Biochemist: The target is a putative Ig domain-containing protein from Pseudoscardovia radai.

Target sequence, possibly a single domain: ATVTVDGLPDGLEYKDGAITGTPKAAGTSQVTVTASNGVGEKAVKTFKLTVNEAPVISTESLAAAQTGAAYSEDVTVTGTPAPTVDVSGLPAGLGYKDGKIAGTPTKSGEFTVVVSATNGTADPVTRELKLTVNEAASIATDALADGIAGQEYAQPIETA

Starting minibinder: MRRRPSRARRRALRRRYAELLRRLMAIVLRSGADEPEIDVNVLPDDDGPFAYFLVDIDESLLSPEDRAEFQALQAEMRAIIAELRS

Computed backbone of the complex, before any changes:
Amino acid sequence: ATVTVDGLPDGLEYKDGAITGTPKAAGTSQVTVTASNGVGEKAVKTFKLTVNEAPVISTESLAAAQTGAAYSEDVTVTGTPAPTVDVSGLPAGLGYKDGKIAGTPTKSGEFTVVVSATNGTADPVTRELKLTVNEAASIATDALADGIAGQEYAQPIETA
Amino acid sequence: MRRRPSRARRRALRRRYAELLRRLMAIVLRSGADEPEIDVNVLPDDDGPFAYFLVDIDESLLSPEDRAEFQALQAEMRAIIAELRS
């Protein structure tokens, strides 16, 4: 019997009894499979073939944060259908909303942030991102000495 | 304990997947299903992208023997995808 396959999206081909390759774009195609034994009768079946794009977490690193300072970093995730994203492992003061890790962190350290994305037709994908939160410098001087008119003024500023 | 399969294991899994897909599609072709739906997804891999296929049909249209085989094939195919994803 001869089997032909028509309507495959670009990047896929029928070869050696199998469909192989990598589709070049997301989209929906009608695929027609025809089986014939040459005796006149054909079996024809159409398929609705939809190419999805698996989630990709394209963010590779997070900029360092600093305690007490406002922070905002994008988390870029692509896919078709649009993925649902979960983010865990954030330090106190930071949250995830609408594609951004943002907030004002309150504790220094190194944190492992886990980004998870799914679009319902594939298993979730995950990526671990290191987030370093540096301790902000502080000024420990409580008061400045009074100046005397005509005298050179110098006061050290202590830092922590 | 290694969590990611070796390159040789991944190649064997991809070959096994292709064989299972051929058998699955044979069942679908002889079924009474009208316009079955197939989702194609791509998994990145060191040996090049791997396309895999999720087939949705009304399984009540299959004979009991074909339904059992369809379900077994899909289970093994899903397990292969899960291992390749690890």

Structural biologist: Every structure and outcome here is a prediction, and none comes from a measurement.

Biochemist: The first round is Phe53→Ile, in the binder's second strand. What happens?

Structural biologist: Phe53 rests against target Ile19. With isoleucine, the design ranks far lower, and no reliable binding pose emerges. The shorter, branched side chain probably cannot fill the hydrophobic space that the ring occupies.

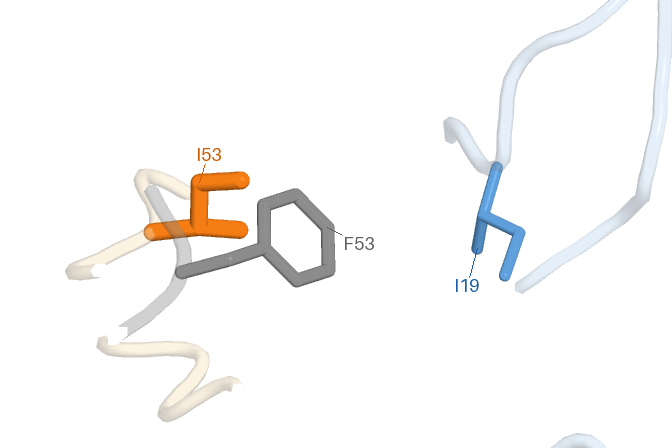
Phe53→Ile, with the old side chain in gray, the new one in orange and target Ile19 in blue. Throughout, dashed lines are the polar contacts of just the one model drawn; the description keeps to bonds found in a majority of the models.

Biochemist: What about Arg22→Ser, in the first helix?

Structural biologist: Arg22 lies against target Gly17 and hydrogen-bonds to its backbone. Predicted affinity falls. Serine only grazes target Asp16, Gly17 and Ala18, and contacts shift elsewhere. It seems too short to supply arginine's hydrogen bond.

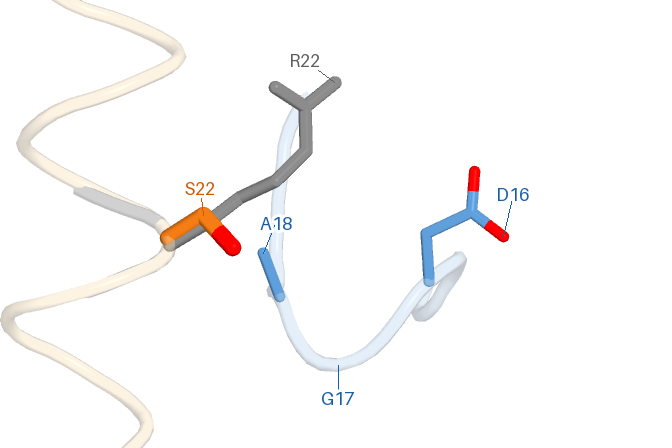
Arg22→Ser near target Asp16, Gly17 and Ala18, with the old binder laid onto the new pose.

Biochemist: And Pro49→Ile, in the loop between the strands?

Structural biologist: Pro49 touches target Thr22. The variant underperforms badly in silico and cannot be placed on the target with confidence. Proline restricts the backbone, so it may hold this loop in a shape that suits the target.

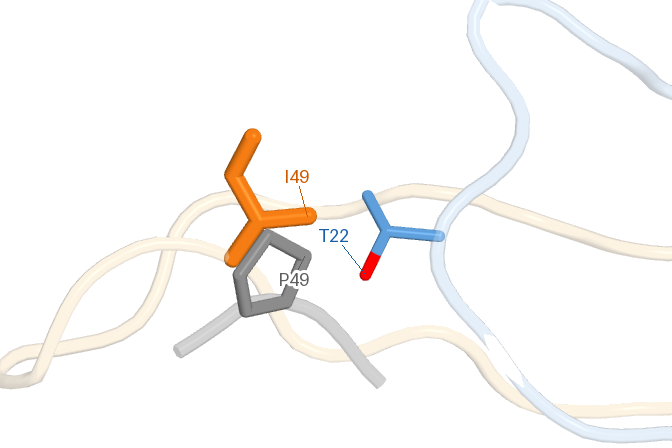
Pro49→Ile beside target Thr22.

Biochemist: Glu37→Arg reverses a charge in the first strand. How does it fare?

Structural biologist: Glu37 leans on target Lys48. The design ranks lower, although arginine keeps that contact. Repulsion between positive charges is conceivable, but the contacts don't establish a cause.

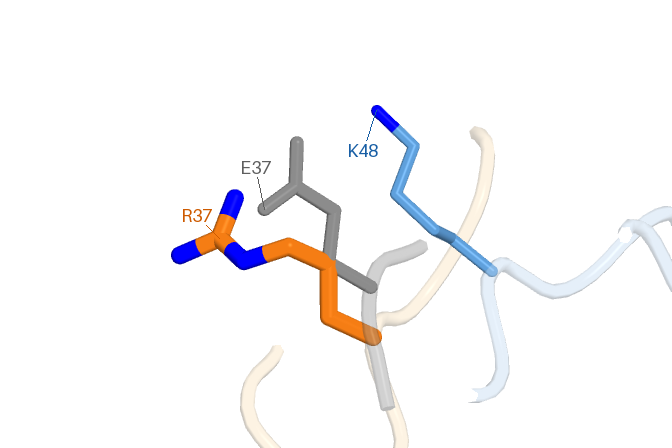
Glu37→Arg beside target Lys48.

Biochemist: What does Arg85→Ala do, at the end of the second helix?

Structural biologist: Arg85 sits against target Asp123 and forms a salt bridge with it. Predicted affinity falls sharply, and the pose becomes uncertain. Alanine has neither the reach nor the charge of arginine, which may help secure this edge of the interface.

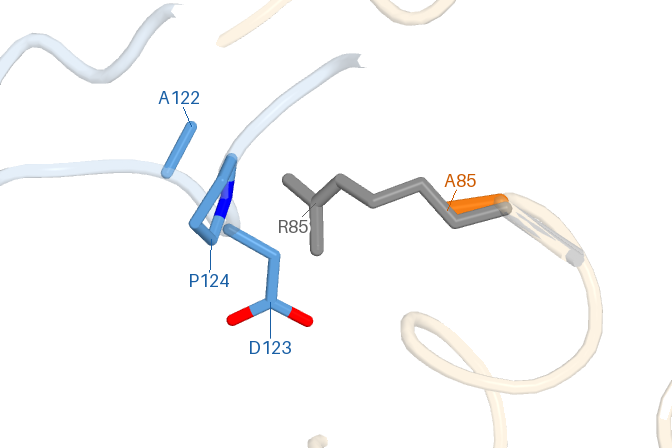
Arg85→Ala near target Ala122, Asp123 and Pro124, with the variant laid onto the earlier design's pose.

Biochemist: How about Val55→Phe, in the second strand?

Structural biologist: Val55 has no consistent contact with the target. The variant outperforms the starting design in silico and becomes the current lead. Phe55 has no steady contact either, but binder Leu21 now meets target Ala18, and binder Arg22 touches target Asp16 and hydrogen-bonds to its backbone. Some packing against target Lys45 and Phe47 is lost. The larger ring may act indirectly, adjusting how the first helix sits.

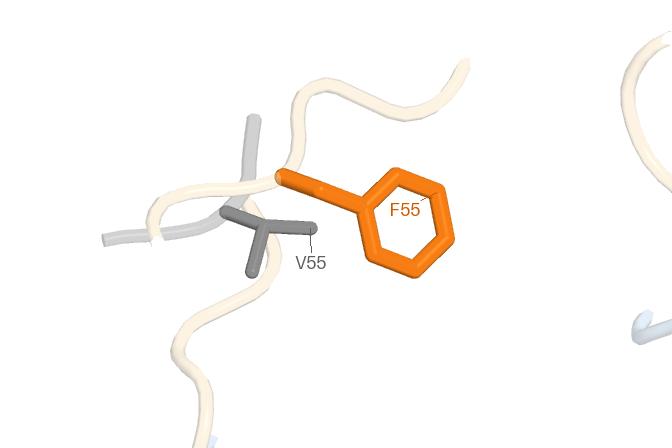
Val55→Phe, with no target residue close enough to draw.

Biochemist: With Phe55 carried forward, what comes of Tyr17→Trp?

Structural biologist: Tyr17, in the first helix, makes no lasting target contact. The modelled interaction gets weaker. Tryptophan finds no partner on the target, and although binder Phe55 reaches target Phe47, binder Arg22 loses target Asp16 and binder Met25 loses target Ile19. The added bulk perhaps nudges the helix.

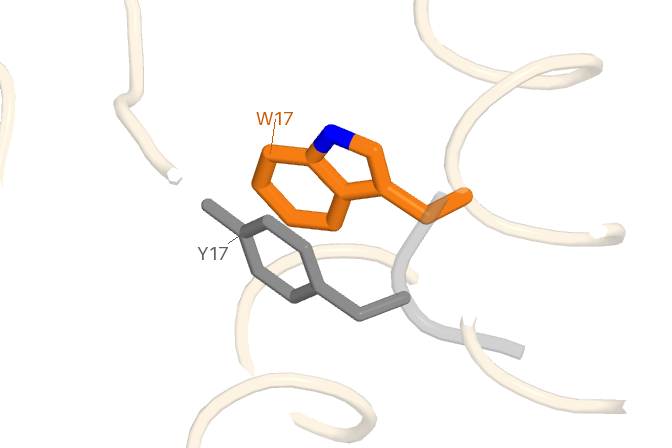
Tyr17→Trp, with no target residue within drawing range.

Biochemist: And Asp39→Glu, in the first strand?

Structural biologist: Asp39 only brushes target Thr50 and Asn52. The ranking is about the same, so the current lead stays. The longer glutamate hydrogen-bonds to target Asn52, and binder Tyr52 to the backbone of target Thr121, while binder Phe53 loses a contact it has in the lead with target Leu12. Gains and losses may cancel.

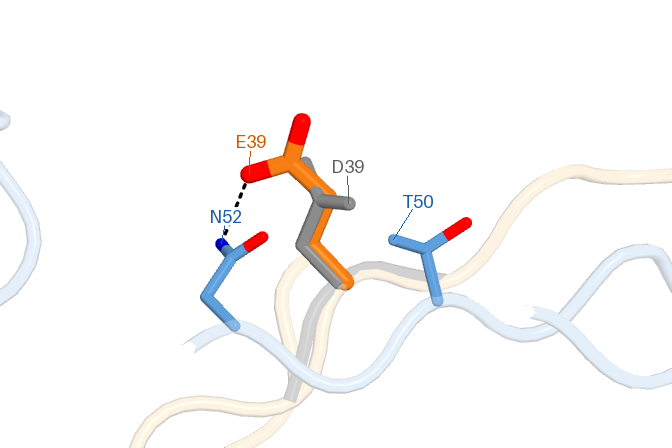
Asp39→Glu beside target Thr50 and Asn52.

Biochemist: What happens next door, with Ile38→Trp?

Structural biologist: Ile38 nestles against target Phe47 and Leu49, and its backbone pairs with those of target Lys48 and Thr50, as strands do in a sheet. The design ranks far lower, with no dependable pose. Tryptophan is probably too bulky to fit while the strands stay paired.

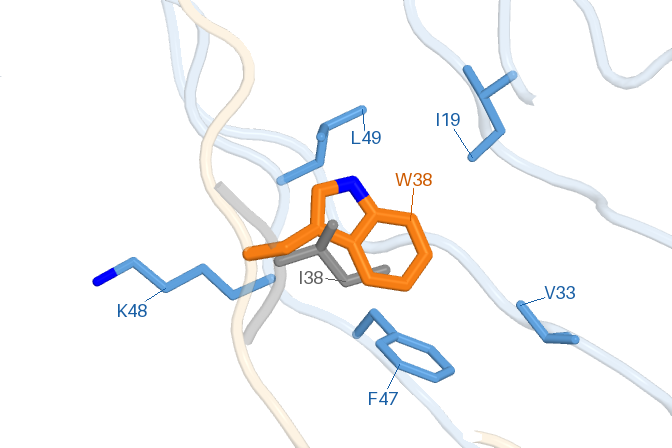
Ile38→Trp among target Ile19, Val33, Phe47, Lys48 and Leu49.

Biochemist: What does Phe53→Ile do now that the binder has Phe55?

Structural biologist: In the current lead, Phe53 touches both Leu12 and Ile19 of the target. Predicted affinity again falls steeply. Isoleucine keeps only Ile19, and the first helix loses its contacts with target Asp16 and Ala18, though binder Glu37 gains a salt bridge to target Lys48. The nearby Phe55 apparently cannot stand in for the missing ring.

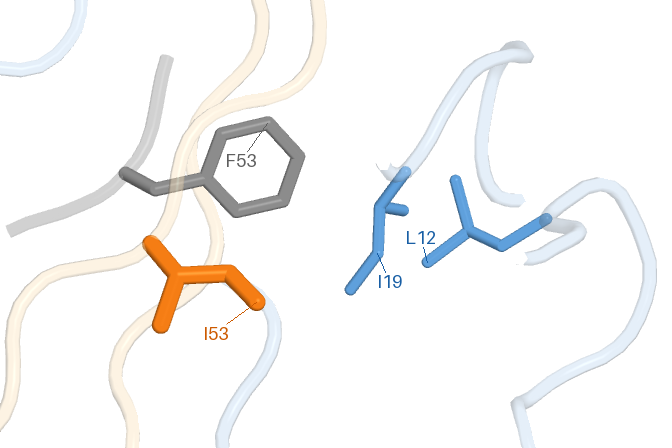
Phe53→Ile beside target Leu12 and Ile19.

Biochemist: How does Ala79→Arg do, in the second helix?

Structural biologist: Ala79 has no stable contact with the target. Predicted affinity is essentially unchanged, and the substitution is not kept. Arginine doesn't engage the target either, which may explain the tolerance, although binder Arg22 loses its hydrogen bond to target Asp16.

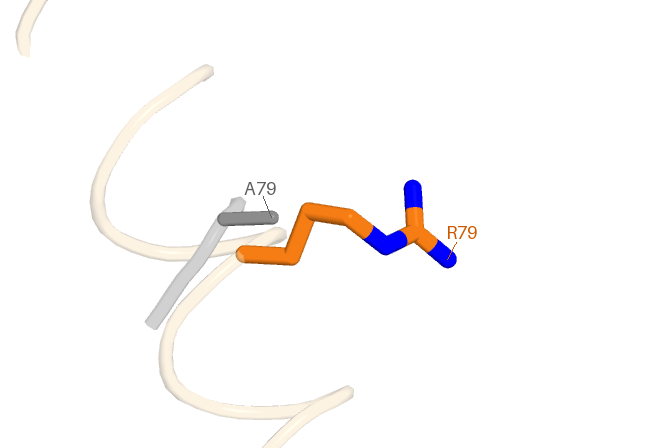
Ala79→Arg, with no target residue near enough to show.

Biochemist: And Leu21→Ala, in the first helix?

Structural biologist: Leu21 rests on target Ala18. This variant underperforms the current lead in silico. Alanine loses that contact, binder Val40 parts from target Pro23, and binder Phe53 from target Leu12, while binder Phe55 picks up target Phe47. Leucine's bulk may support the surrounding hydrophobic packing.

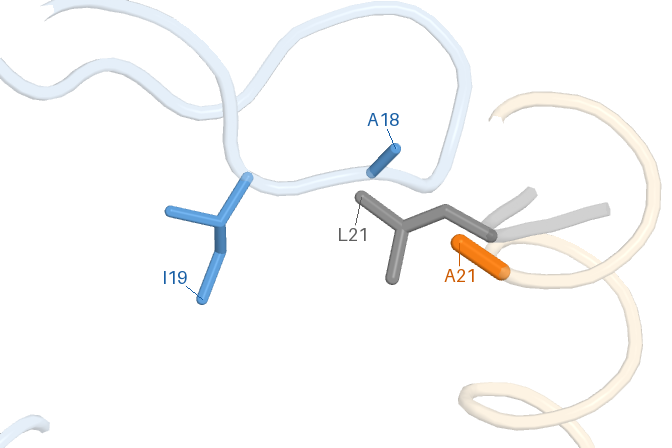
Leu21→Ala near target Ala18 and Ile19.

Biochemist: Glu37→Lys is another charge reversal. What is the result?

Structural biologist: Glu37 still lies against target Lys48. The design ranks about level with the current lead, which stays. Lysine scarcely reaches Lys48, and binder Arg85 gains a hydrogen bond to the backbone of target Thr121. Positive charge alone therefore seems a poor explanation for the arginine result, though that round starts from a different design.

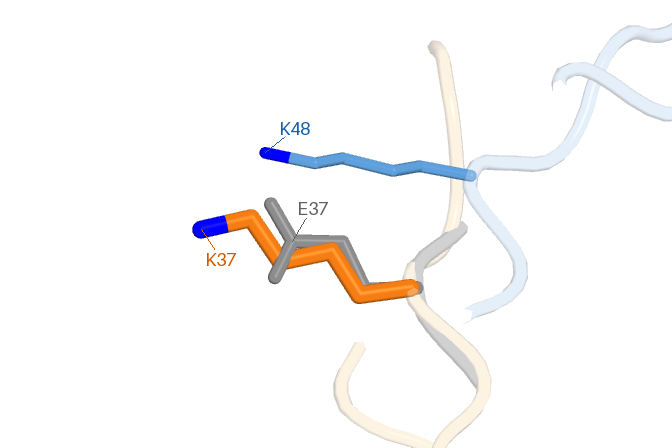
Glu37→Lys beside target Lys48.

Biochemist: What about Tyr52→Ala, in the second strand?

Structural biologist: Tyr52 makes no persistent target contact. The modelled interaction gets stronger, and this becomes the current lead. Ala52 has no steady contact itself, but binder Val42 now pairs its backbone with target Asn52 and Ala54, and binder Asn41 hydrogen-bonds to the backbone of target Thr121. The first helix gives up target Asp16 and Ala18. Removing the ring may let the first strand settle closer and extend its pairing.

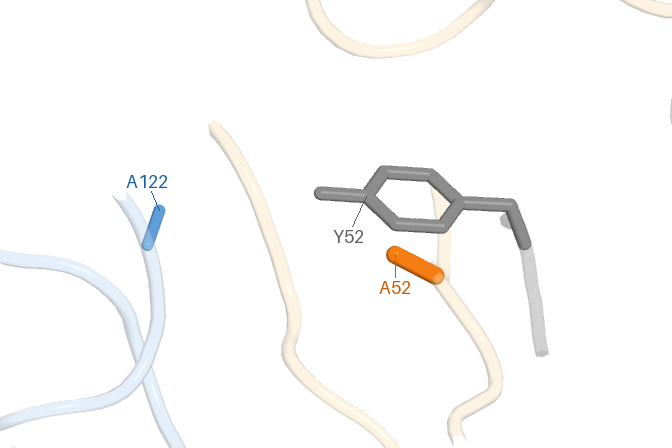
Tyr52→Ala near target Ala122.

Biochemist: On the binder with Ala52 and Phe55, how does Phe53→Leu fare?

Structural biologist: Phe53 still spans target Leu12 and Ile19. The design ranks far lower. Leucine holds only Ile19, and despite some new packing elsewhere, binder Val42 loses target Thr22 and its backbone pairing with target Asn52. Together with the isoleucine rounds, this suggests that the site needs the ring's size and flat shape as well as its hydrophobicity.

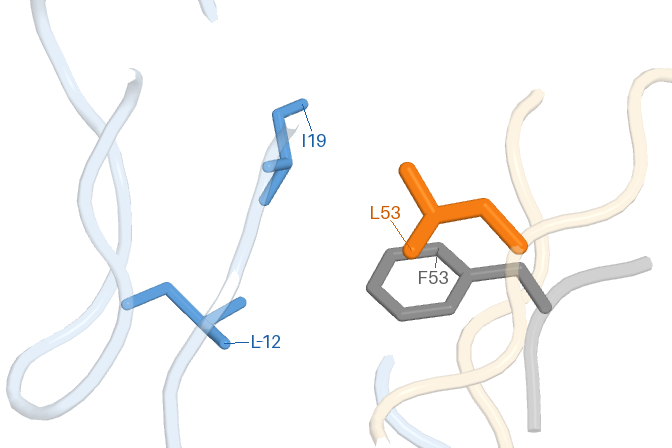
Phe53→Leu beside target Leu12 and Ile19.

Biochemist: And Pro36→Leu, in the loop before the first strand?

Structural biologist: Pro36 contacts target Lys45 and Phe47 and shares a backbone hydrogen bond with target Lys48. Predicted affinity holds about steady, so proline stays. Leucine keeps the Phe47 and Lys48 interactions and adds a backbone bond to target Thr46, plausibly through the amide hydrogen that proline lacks. Lost packing elsewhere, including on target Leu12 and Val56, may offset that.

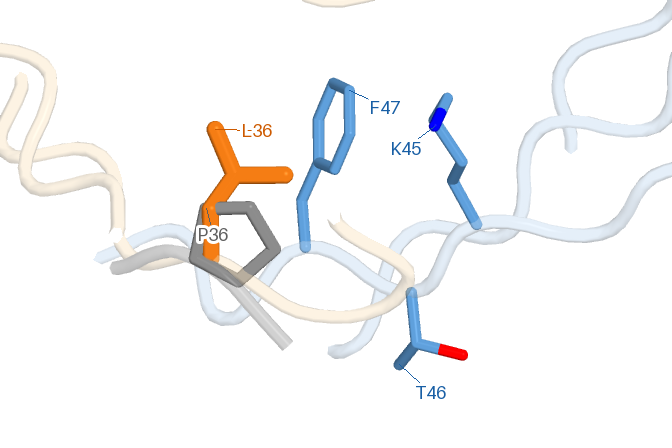
Pro36→Leu beside target Lys45, Thr46 and Phe47.

Biochemist: What does Arg85→Lys do?

Structural biologist: In the current lead, Arg85 only skims target Ala54, Ala122, Asp123 and Val125. The modelled interaction gets weaker. Lysine stays marginally in touch with Ala122 and Asp123, and binder Pro44 loses target Val56. Since alanine also ranks lower, arginine's length or guanidinium group may matter, but such faint contacts explain little.

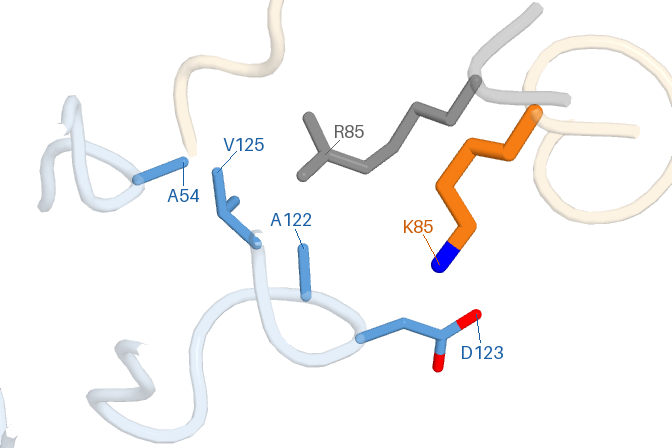
Arg85→Lys near target Ala54, Ala122, Asp123 and Val125.

Biochemist: Which design is best overall?

Structural biologist: The one carrying Tyr52→Ala + Val55→Phe. It ranks far higher than the start, and its interface is predicted with confidence.

Its sequence is: MRRRPSRARRRALRRRYAELLRRLMAIVLRSGADEPEIDVNVLPDDDGPFAAFLFDIDESLLSPEDRAEFQALQAEMRAIIAELRS

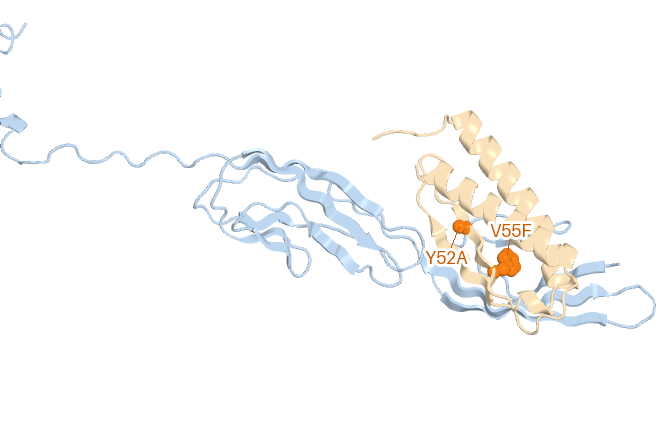
The whole final complex, with the target in pale blue, the binder in pale orange and the side chains from Tyr52→Ala + Val55→Phe as orange spheres.

Biochemist: So what does this target want from a binder?

Structural biologist: The predictions favor backbone pairing between binder residues 36 to 42 and the target stretch from Lys48 to Ala54, lined with modestly sized hydrophobic side chains. Binder Ile38 covers target Phe47 and Leu49, binder Val40 meets target Pro23, Leu49 and Val51, and binder Val42 reaches target Thr22 and Pro23.

Around that strand, they favor phenylalanine at binder position 53 against target Leu12 and Ile19, proline at 49 against target Thr22, arginine at 22 beside target Gly17, and the binder's Leu21 and Arg85. Binder Met25, Val28 and Leu29 cover target Ile19, Val33 and Phe47, though no round tests them. Both improvements appear indirect, coming from a small residue at binder position 52 and an aromatic one at 55.

In the binder, the predictions argue against tryptophan at 38 or 17, leucine or isoleucine at 53, isoleucine at 49, arginine at 37, and shorter side chains at 21, 22 or 85. An extra hydrogen bond, as at 36 or 39, does not necessarily raise predicted affinity.